# Tuning a minibinder against the thioesterase YbgC

The target is the bacterial acyl-CoA thioester hydrolase YbgC: MVSMRPVSGELRDGAHHLPVRVYYEDTDAGGVLYHAGHIRFFERGRTEFLRAIGINQSKLNAAATEDRILFVVRKMTIEYLKPALLDDLLDVVTEVYDIAGPRITLKQELRREGEAIATADVLVISIGGNFRPVKLPQEMVDLMWSAGA

The starting design is a 93-residue minibinder: MSDDDELVSVTLTIVLRNPGARLYDAEDLVGDIFYAIYTVLGVPVERRRTDAEPGDDGVHLRADFEVPRDRFEEVRAFIRENYGPHLRIEADS

Predicted complex (target, then binder):
């Protein structure tokens, strides 16, 4: 029996890499990646990065209130450098830039054949079951930094 | 390139005051604006940069982008007419 495995990308060269293809659903009528497509690809990259380093968001969210952790985007700065087109194969690159208490800064790129076509600086906050910021547990800090090695 | 091809930097500021507005909602709106400038006016919008964050009175987004100098007033008028008074537009020329 062959198990089904979704594309989750891989850790290499100090970053996580997620391949994504631009589909019609991602484009405007002219076949150009629509603005919201970039944001969705970046989000997918962050999700698969966490999965790759062993952080399961659904388990953290389902935990009892006192142990519950959610990740929310507090700020996102995006530069759109070049257009992406229908059928382009892109690489969503995600790396940890900084961790300070509940604050996690990620740097992401959307690359086509090694060239950045968009970049993002993303401030993520870890929050608890009471929806207040909580310090990222040390074991998660360690996991995030070991991916940078 | 001729002087007619000179680019100007434009800043667009959006505030979404709707309770429950998310950062994503502001990004979608600015994406609609960029798309409309390209498709309705035929004006290229390049070197786009967006910064979005919550503020005291709603979700704030700043968009910086470049358009041809000879098309700036047309773009400015288009945005004001179609997207209303909650937007501010500045040019760095």
């Amino acid at each position: 029996m062959v198990s089904m495995r979704p594309v989750s990308g891989e850790l290499r060269d100090g970053a996580h890499h997620l391949p994504v293809r631009v589909y019609y659903e991602d484009t405007d009528a002219g076949g150009v990646l629509y603005h919201a497509g970039h944001i969705r690809f970046f989000e997918r990259g962050r999700t698969e990065f966490l999965r790759a380093i062993g952080i399961n968001q659904s388990k953290l969210n389902a935990a009892a209130t006192e142990d519950r952790i959610l990740f929310v985007v507090r700020k996102m700065t995006i530069e759109y450098l070049k257009p992406a087109l229908l059928d382009d194969l892109l690489d969503v690159v995600t790396e940890v830039y900084d961790i300070a208490g509940p604050r996690i800064t990620l740097k992401q790129e959307l690359r086509r054949e090694g060239e950045a076509i968009a970049t993002a600086d993303v401030l993520v906050i870890s929050i608890g079951g009471n929806f207040r910021p909580v310090k990222l547990p040390q074991e998660m800090v360690d996991l995030m930094w070991s991916a940078g090695a | 390139m001729s002087d007619d091809d000179e680019l100007v930097s434009v800043t667009l500021t959006i505030v979404l005051r709707n309770p429950g507005a998310r950062l994503y909602d502001a990004e979608d709106l600015v994406g609609d604006i960029f798309y409309a400038i390209y498709t309705v006016l035929g004006v290229p919008v390049e070197r786009r940069r967006t910064d979005a964050e919550p503020g005291d009175d709603g979700v704030h987004l700043r968009a910086d982008f470049e358009v041809p100098r000879d098309r700036f007033e047309e773009v400015r008028a288009f945005i004001r007419e179609n997207y209303g008074p909650h937007l501010r537009i500045e040019a760095d020329s």

The site has two parts. The binder's second strand lies along a target strand running from Val73 to Tyr80, with binder Arg48, Thr50 and Ala52 making backbone hydrogen bonds to target Tyr80, Ile78 and Met76. Beside it, the binder's first helix covers the target's helical His35 and Ile39 and reaches Tyr34 in a loop.

Every structure and outcome here comes from computational prediction, and nothing has been measured. Each candidate is made from, and compared with, the current lead, meaning the best design so far.

## Candidate 1: A52V

A52V, in the binder's strand, is predicted to be damaging. Ala52 pairs with the backbone of target Met76, whereas the valine version has no reliable placement on the target. Valine usually suits strands, and the contacts don't explain the loss. The starting design remains the current lead.

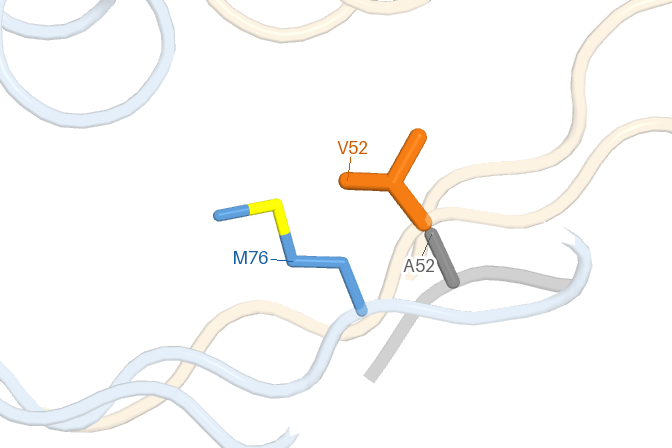
A52V beside target Met76, with the old side chain in gray, the new one in orange and the target's residues in blue. Throughout, dashed lines are the polar contacts of just the one model drawn; some don't hold up in repeat predictions, and the text doesn't count them.

## Candidate 2: R48F

R48F, earlier in the same strand, is predicted to be tolerated. Phenylalanine keeps the backbone bond and packing with target Tyr80 and also touches His35, while binder Asp32 loses its hydrogen bond to target Tyr34. Gain and loss may cancel, and the mutation is not kept.

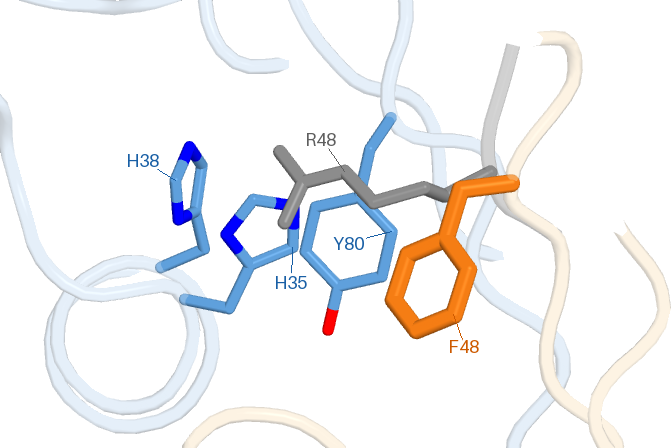
R48F with target His35, His38 and Tyr80.

## Candidate 3: Y35R

With Y35R in the binder's helix, predicted affinity is higher. Tyrosine rests against target Asp28, while arginine lies against target Tyr34 and hydrogen bonds to it. A long, flexible side chain tipped with hydrogen bond donors may suit this loop better.

Other contacts shift too: binder Arg47 now meets target Tyr80, while binder Glu27 loses its hydrogen bond to target His35. This candidate becomes the current lead.

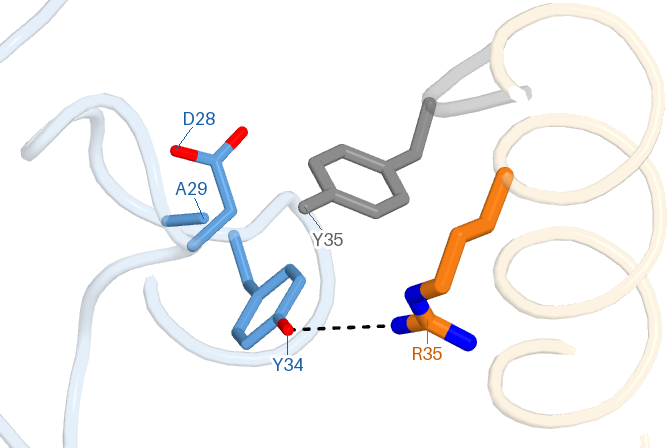
Y35R with target Asp28, Ala29 and Tyr34.

## Candidate 4: D51Y

The strand mutation D51Y is predicted to be severely damaging. Asp51 hydrogen bonds to target Thr77, and with tyrosine the binder cannot be placed with confidence. A large, neutral ring may be a poor substitute for an acid on this polar stretch. Asp51 stays.

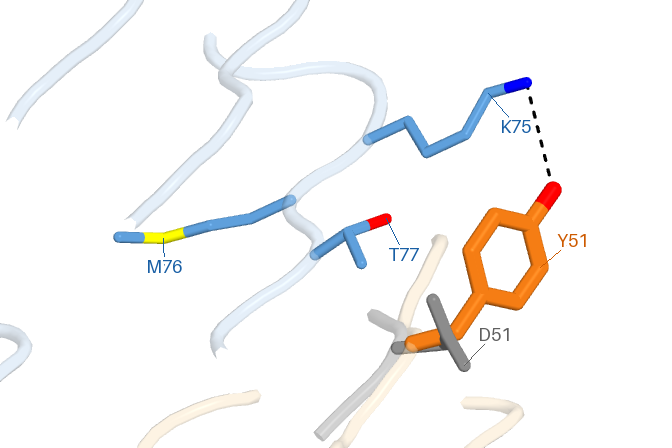
D51Y with target Lys75, Met76 and Thr77.

## Candidate 5: R35Y + T50I

Predicted affinity is far lower for R35Y + T50I, and the pair is dropped. In the current lead, Arg35 bonds to target Tyr34, while Thr50 pairs with target Ile78 and both touches and hydrogen bonds to Tyr80. The candidate gives no dependable complex.

Because R35Y undoes the earlier change, this is simply the starting design plus T50I. That casts suspicion on isoleucine, which lacks threonine's hydroxyl, though losing Arg35 probably contributes.

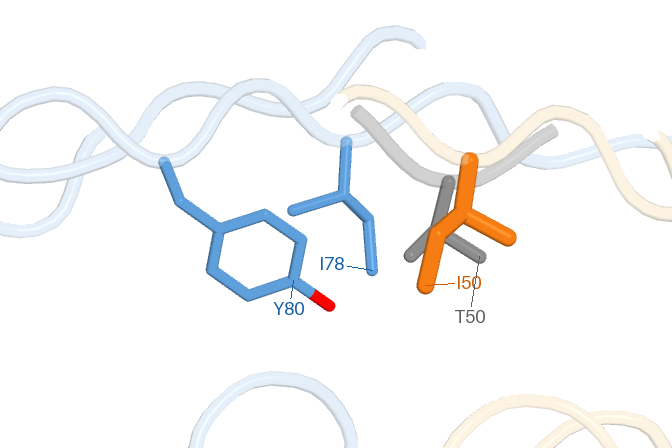
T50I with target Ile78 and Tyr80.

## Candidate 6: R47N + R49H

Together, R47N + R49H are predicted to be highly damaging. In the binder's strand, Arg47 leans on target His35 and Tyr80, and Arg49 touches target Thr77 and forms a salt bridge with Glu79. No convincing bound arrangement survives their replacement. Lost reach and positive charge are plausible causes, but the two effects can't be separated. Both arginines stay.

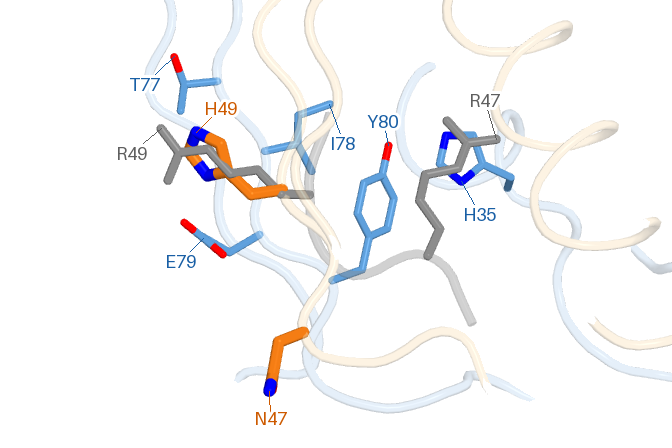
R47N + R49H with target His35, Thr77, Ile78, Glu79 and Tyr80.

## Candidate 7: E27Q

E27Q, in the helix, makes predicted affinity much lower. Glu27 sits against target His35, Ala36 and Ile39, but with glutamine the binder's position becomes uncertain. Those contacts don't explain why a side chain of nearly the same shape costs so much. The mutation is discarded.

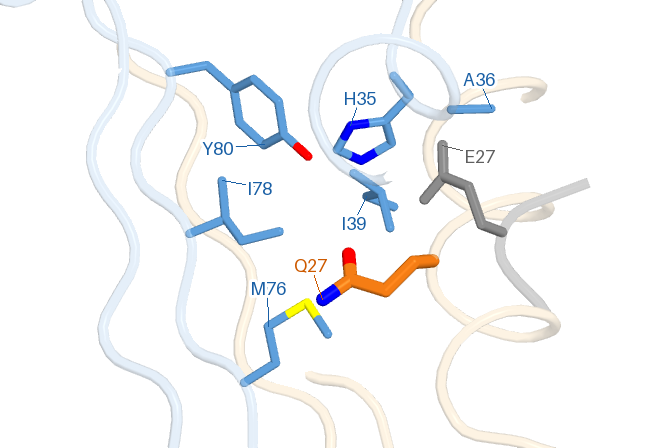
E27Q with target His35, Ala36, Ile39, Met76, Ile78 and Tyr80.

## Candidate 8: A52I

A52I is predicted to be tolerated. Isoleucine preserves the backbone bond to target Met76 and reaches Ile39, while binder Leu23 moves from target Ile39 to Val73. There appears to be room here, so bulk alone is unlikely to explain the earlier valine result. The current lead keeps Ala52.

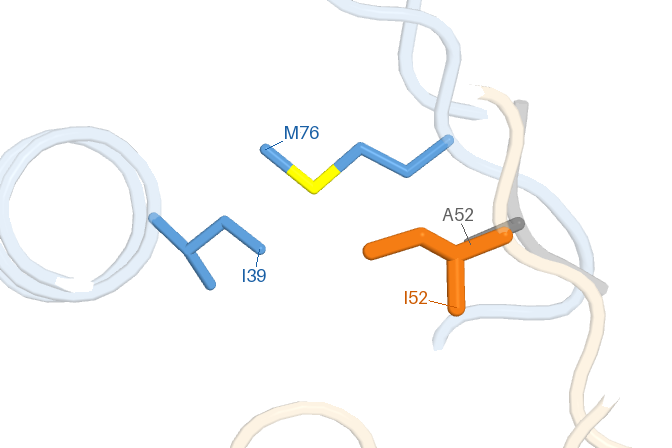
A52I with target Ile39 and Met76.

## Candidate 9: E53D

Shortening a strand side chain with E53D is predicted to be damaging. Both glutamate and aspartate only graze target Arg74 and Lys75, so the contacts offer no clear reason. Glu53 is retained.

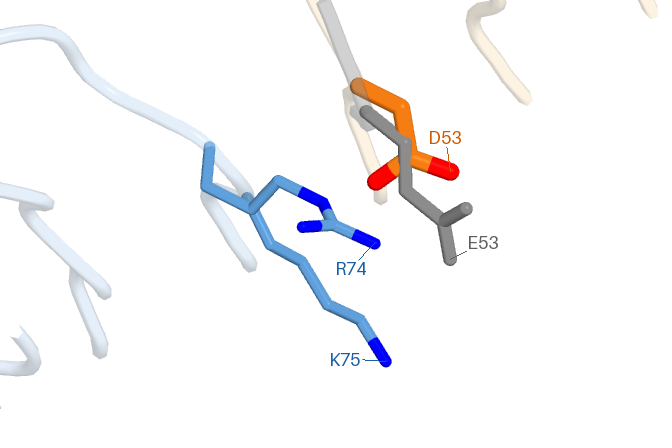
E53D with target Arg74 and Lys75.

## Candidate 10: Y24Q + P54V

Y24Q + P54V is predicted to be advantageous. In the helix, Tyr24 touches target Ile39 and Arg40 and hydrogen bonds to Glu43, whereas Gln24 makes no lasting contact. In the strand, Pro54 rests on target Val73, whereas Val54 lies against target Arg74 and forms a backbone hydrogen bond with it.

Proline has no backbone NH, so replacing it plausibly lets the strand pairing extend. Neither mutation is tested alone, however, so the credit can't be assigned. Both pass into the current lead.

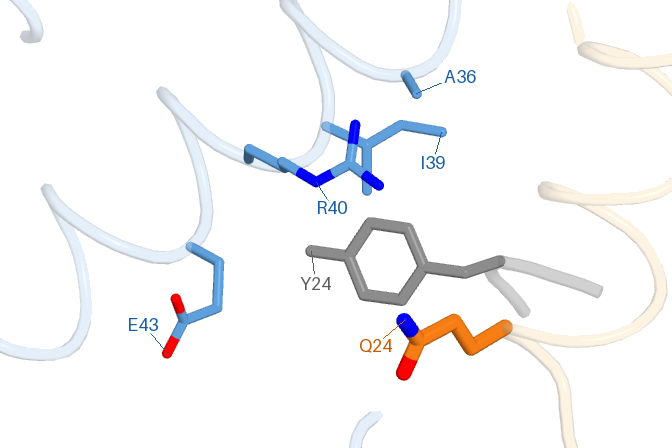
Y24Q with target Ala36, Ile39, Arg40 and Glu43.

## Candidate 11: E27H

Predicted affinity is about the same with E27H. Like glutamate, histidine hydrogen bonds to target His35 and touches Ile39, and it also packs against His35. A negative charge therefore seems dispensable at this helix position, at least in the current lead, which keeps Glu27.

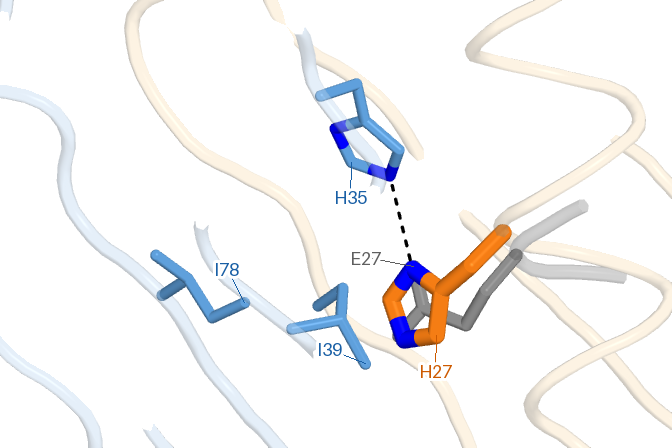
E27H with target His35, Ile39 and Ile78.

## Candidate 12: Y38W + E53T

The pair Y38W + E53T is predicted to be tolerated. Tyr38, in the helix, touches target Ala29, while tryptophan finds no steady partner. Glu53 lies against target Lys75, which threonine only brushes. New hydrogen bonds from binder Glu27 to target Tyr80 and from binder Asp28 to target Tyr34 may compensate. Neither mutation is carried forward.

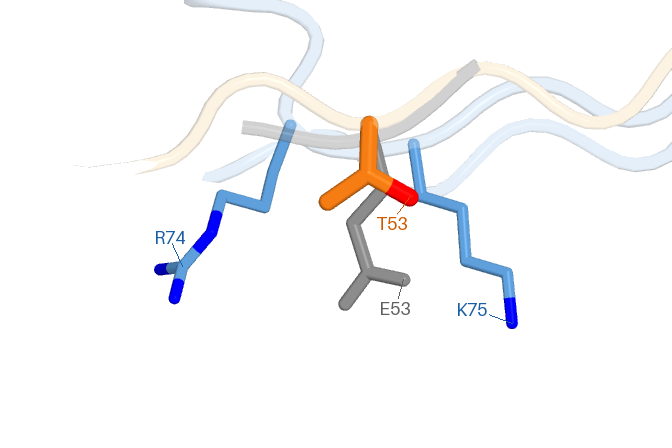
E53T with target Arg74 and Lys75.

## Candidate 13: E53H

E53H leaves predicted affinity essentially unchanged. Histidine rests on target Lys75 as glutamate does, suggesting that this contact doesn't require an acid. Binder Asp28 gains a salt bridge with target Arg40, to no net benefit, and the current lead stands.

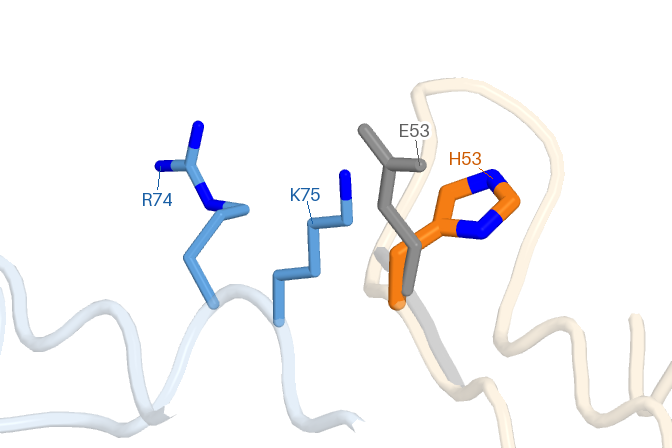
E53H with target Arg74 and Lys75.

## Candidate 14: A52P

A52P is predicted to be severely damaging. Ala52 bonds to the backbone of target Met76 within the paired strand, and the proline version finds no trustworthy fit. Proline cannot donate a backbone hydrogen bond and tends to distort strands, so it probably breaks the pairing. Alanine stays.

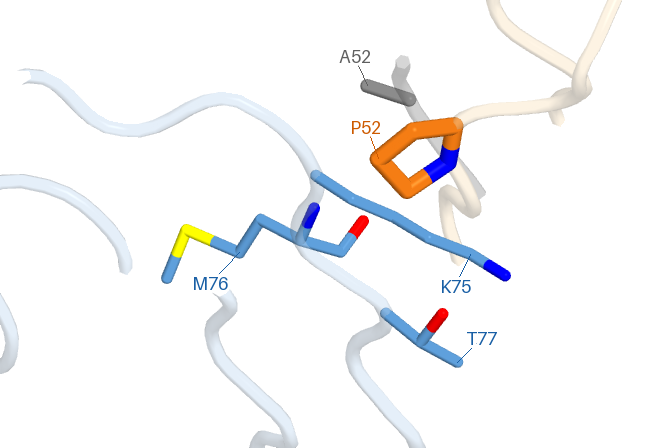
A52P, laid onto the earlier design's pose, with target Lys75, Met76 and Thr77.

## Candidate 15: V54W

With V54W, predicted affinity holds steady. Tryptophan keeps the backbone bond to target Arg74 but loses valine's packing against it, which suggests the backbone matters more than the side chain at this end of the strand. Val54 is retained.

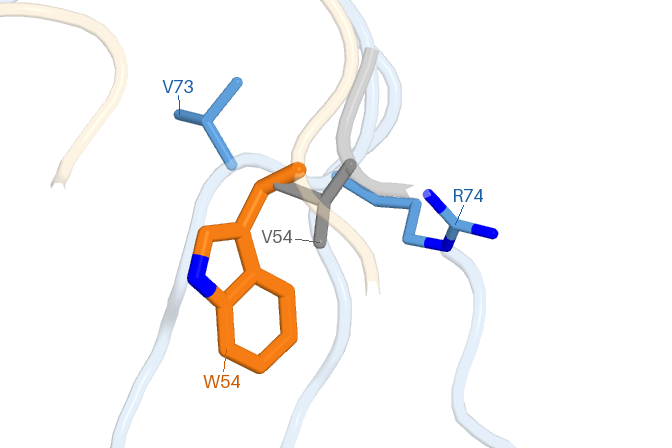
V54W with target Val73 and Arg74.

## Candidate 16: T50R + V54L

Predicted affinity is lower for T50R + V54L. Arg50 keeps the backbone bond to target Ile78, adds a hydrogen bond to His35, and presses against His35 and Tyr80. Leu54 keeps the backbone bond to target Arg74 but loses the packing.

Since position 54 accepts tryptophan, a large charged residue at 50 is the likelier problem, though its extra contacts don't show why and neither mutation is isolated. Both are dropped.

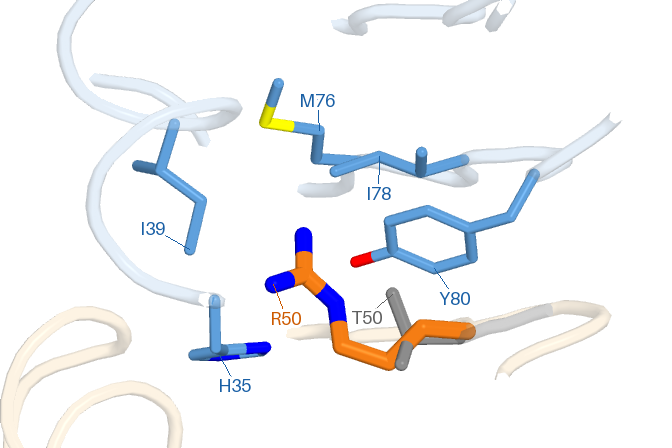
T50R with target His35, Ile39, Met76, Ile78 and Tyr80.

## Candidate 17: G31F + D51F

G31F + D51F is predicted to be damaging. In the helix, Phe31 packs against target His35, which glycine hardly reaches. In the strand, Phe51 still touches target Thr77 but loses aspartate's hydrogen bond to it. The result echoes D51Y and hints that rings suit position 51 poorly, although Phe31 may share the blame. The current lead is unchanged.

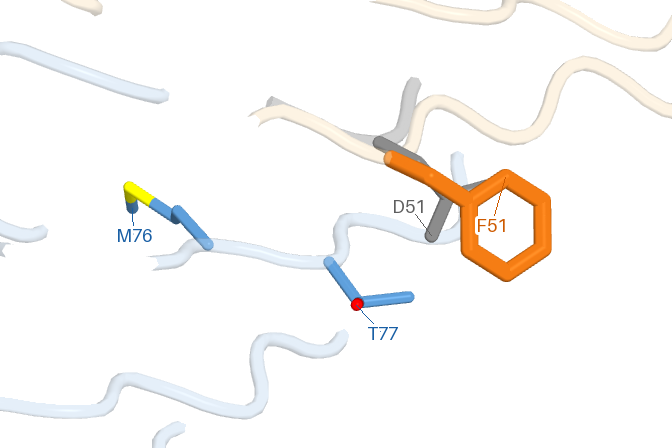
D51F with target Met76 and Thr77.

## Candidate 18: D51E

Lengthening a strand side chain with D51E is predicted to be advantageous. Glutamate gives up aspartate's hydrogen bond to target Thr77 but still touches it, and now packs against target Lys75 and forms a salt bridge with it. The extra methylene probably brings the negative charge within reach of the lysine. The mutation is kept.

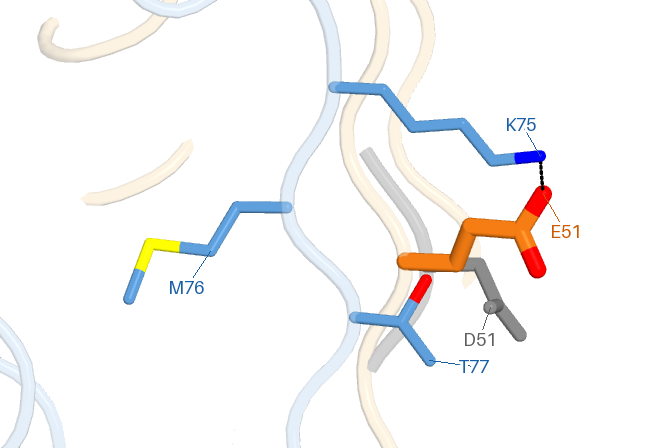
D51E with target Lys75, Met76 and Thr77.

## The resulting design

Candidate 18 is the best overall, carrying Y24Q + Y35R + D51E + P54V. Its predicted affinity is far higher than the starting design's, and its interface is modelled with confidence.

Its sequence is: MSDDDELVSVTLTIVLRNPGARLQDAEDLVGDIFRAIYTVLGVPVERRRTEAEVGDDGVHLRADFEVPRDRFEEVRAFIRENYGPHLRIEADS

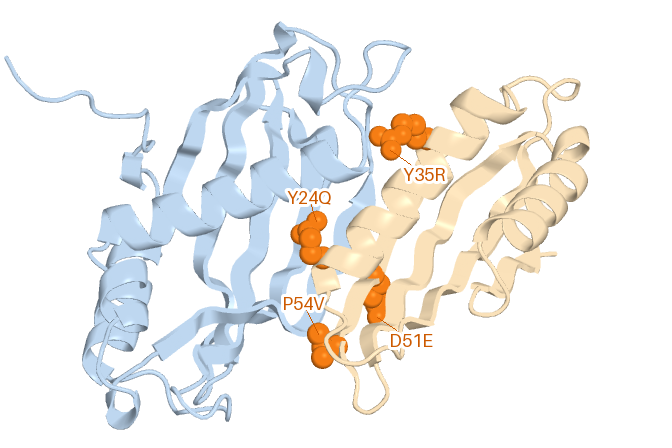
The whole final complex, with the target in pale blue, the binder in pale orange and the side chains that differ from the start as orange spheres.

## What YbgC wants from a binder

The predictions favor an unbroken partner strand, with binder positions 48, 50, 52 and 54 bonding to the backbone of target Tyr80, Ile78, Met76 and Arg74. Some of these side chains can vary: phenylalanine is tolerated at 48, isoleucine at 52 and tryptophan at 54. Position 50 fares best with the small, polar threonine.

Along that strand, the predictions favor long side chains that complement the target's charges, with Arg49 facing target Glu79 and Glu51 facing target Lys75. Binder Arg47 adds contacts with target Leu33, Tyr34 and Tyr80. In the helix, the preferred residues are arginine at 35, to engage target Tyr34, and glutamate or histidine at 27, against target His35 and Ile39.

They argue against proline within the paired strand, aromatic rings at 51, and replacing Arg47 and Arg49 together. Even conservative swaps need checking, since A52V, E27Q and E53D each lower predicted affinity at positions that accept less similar residues.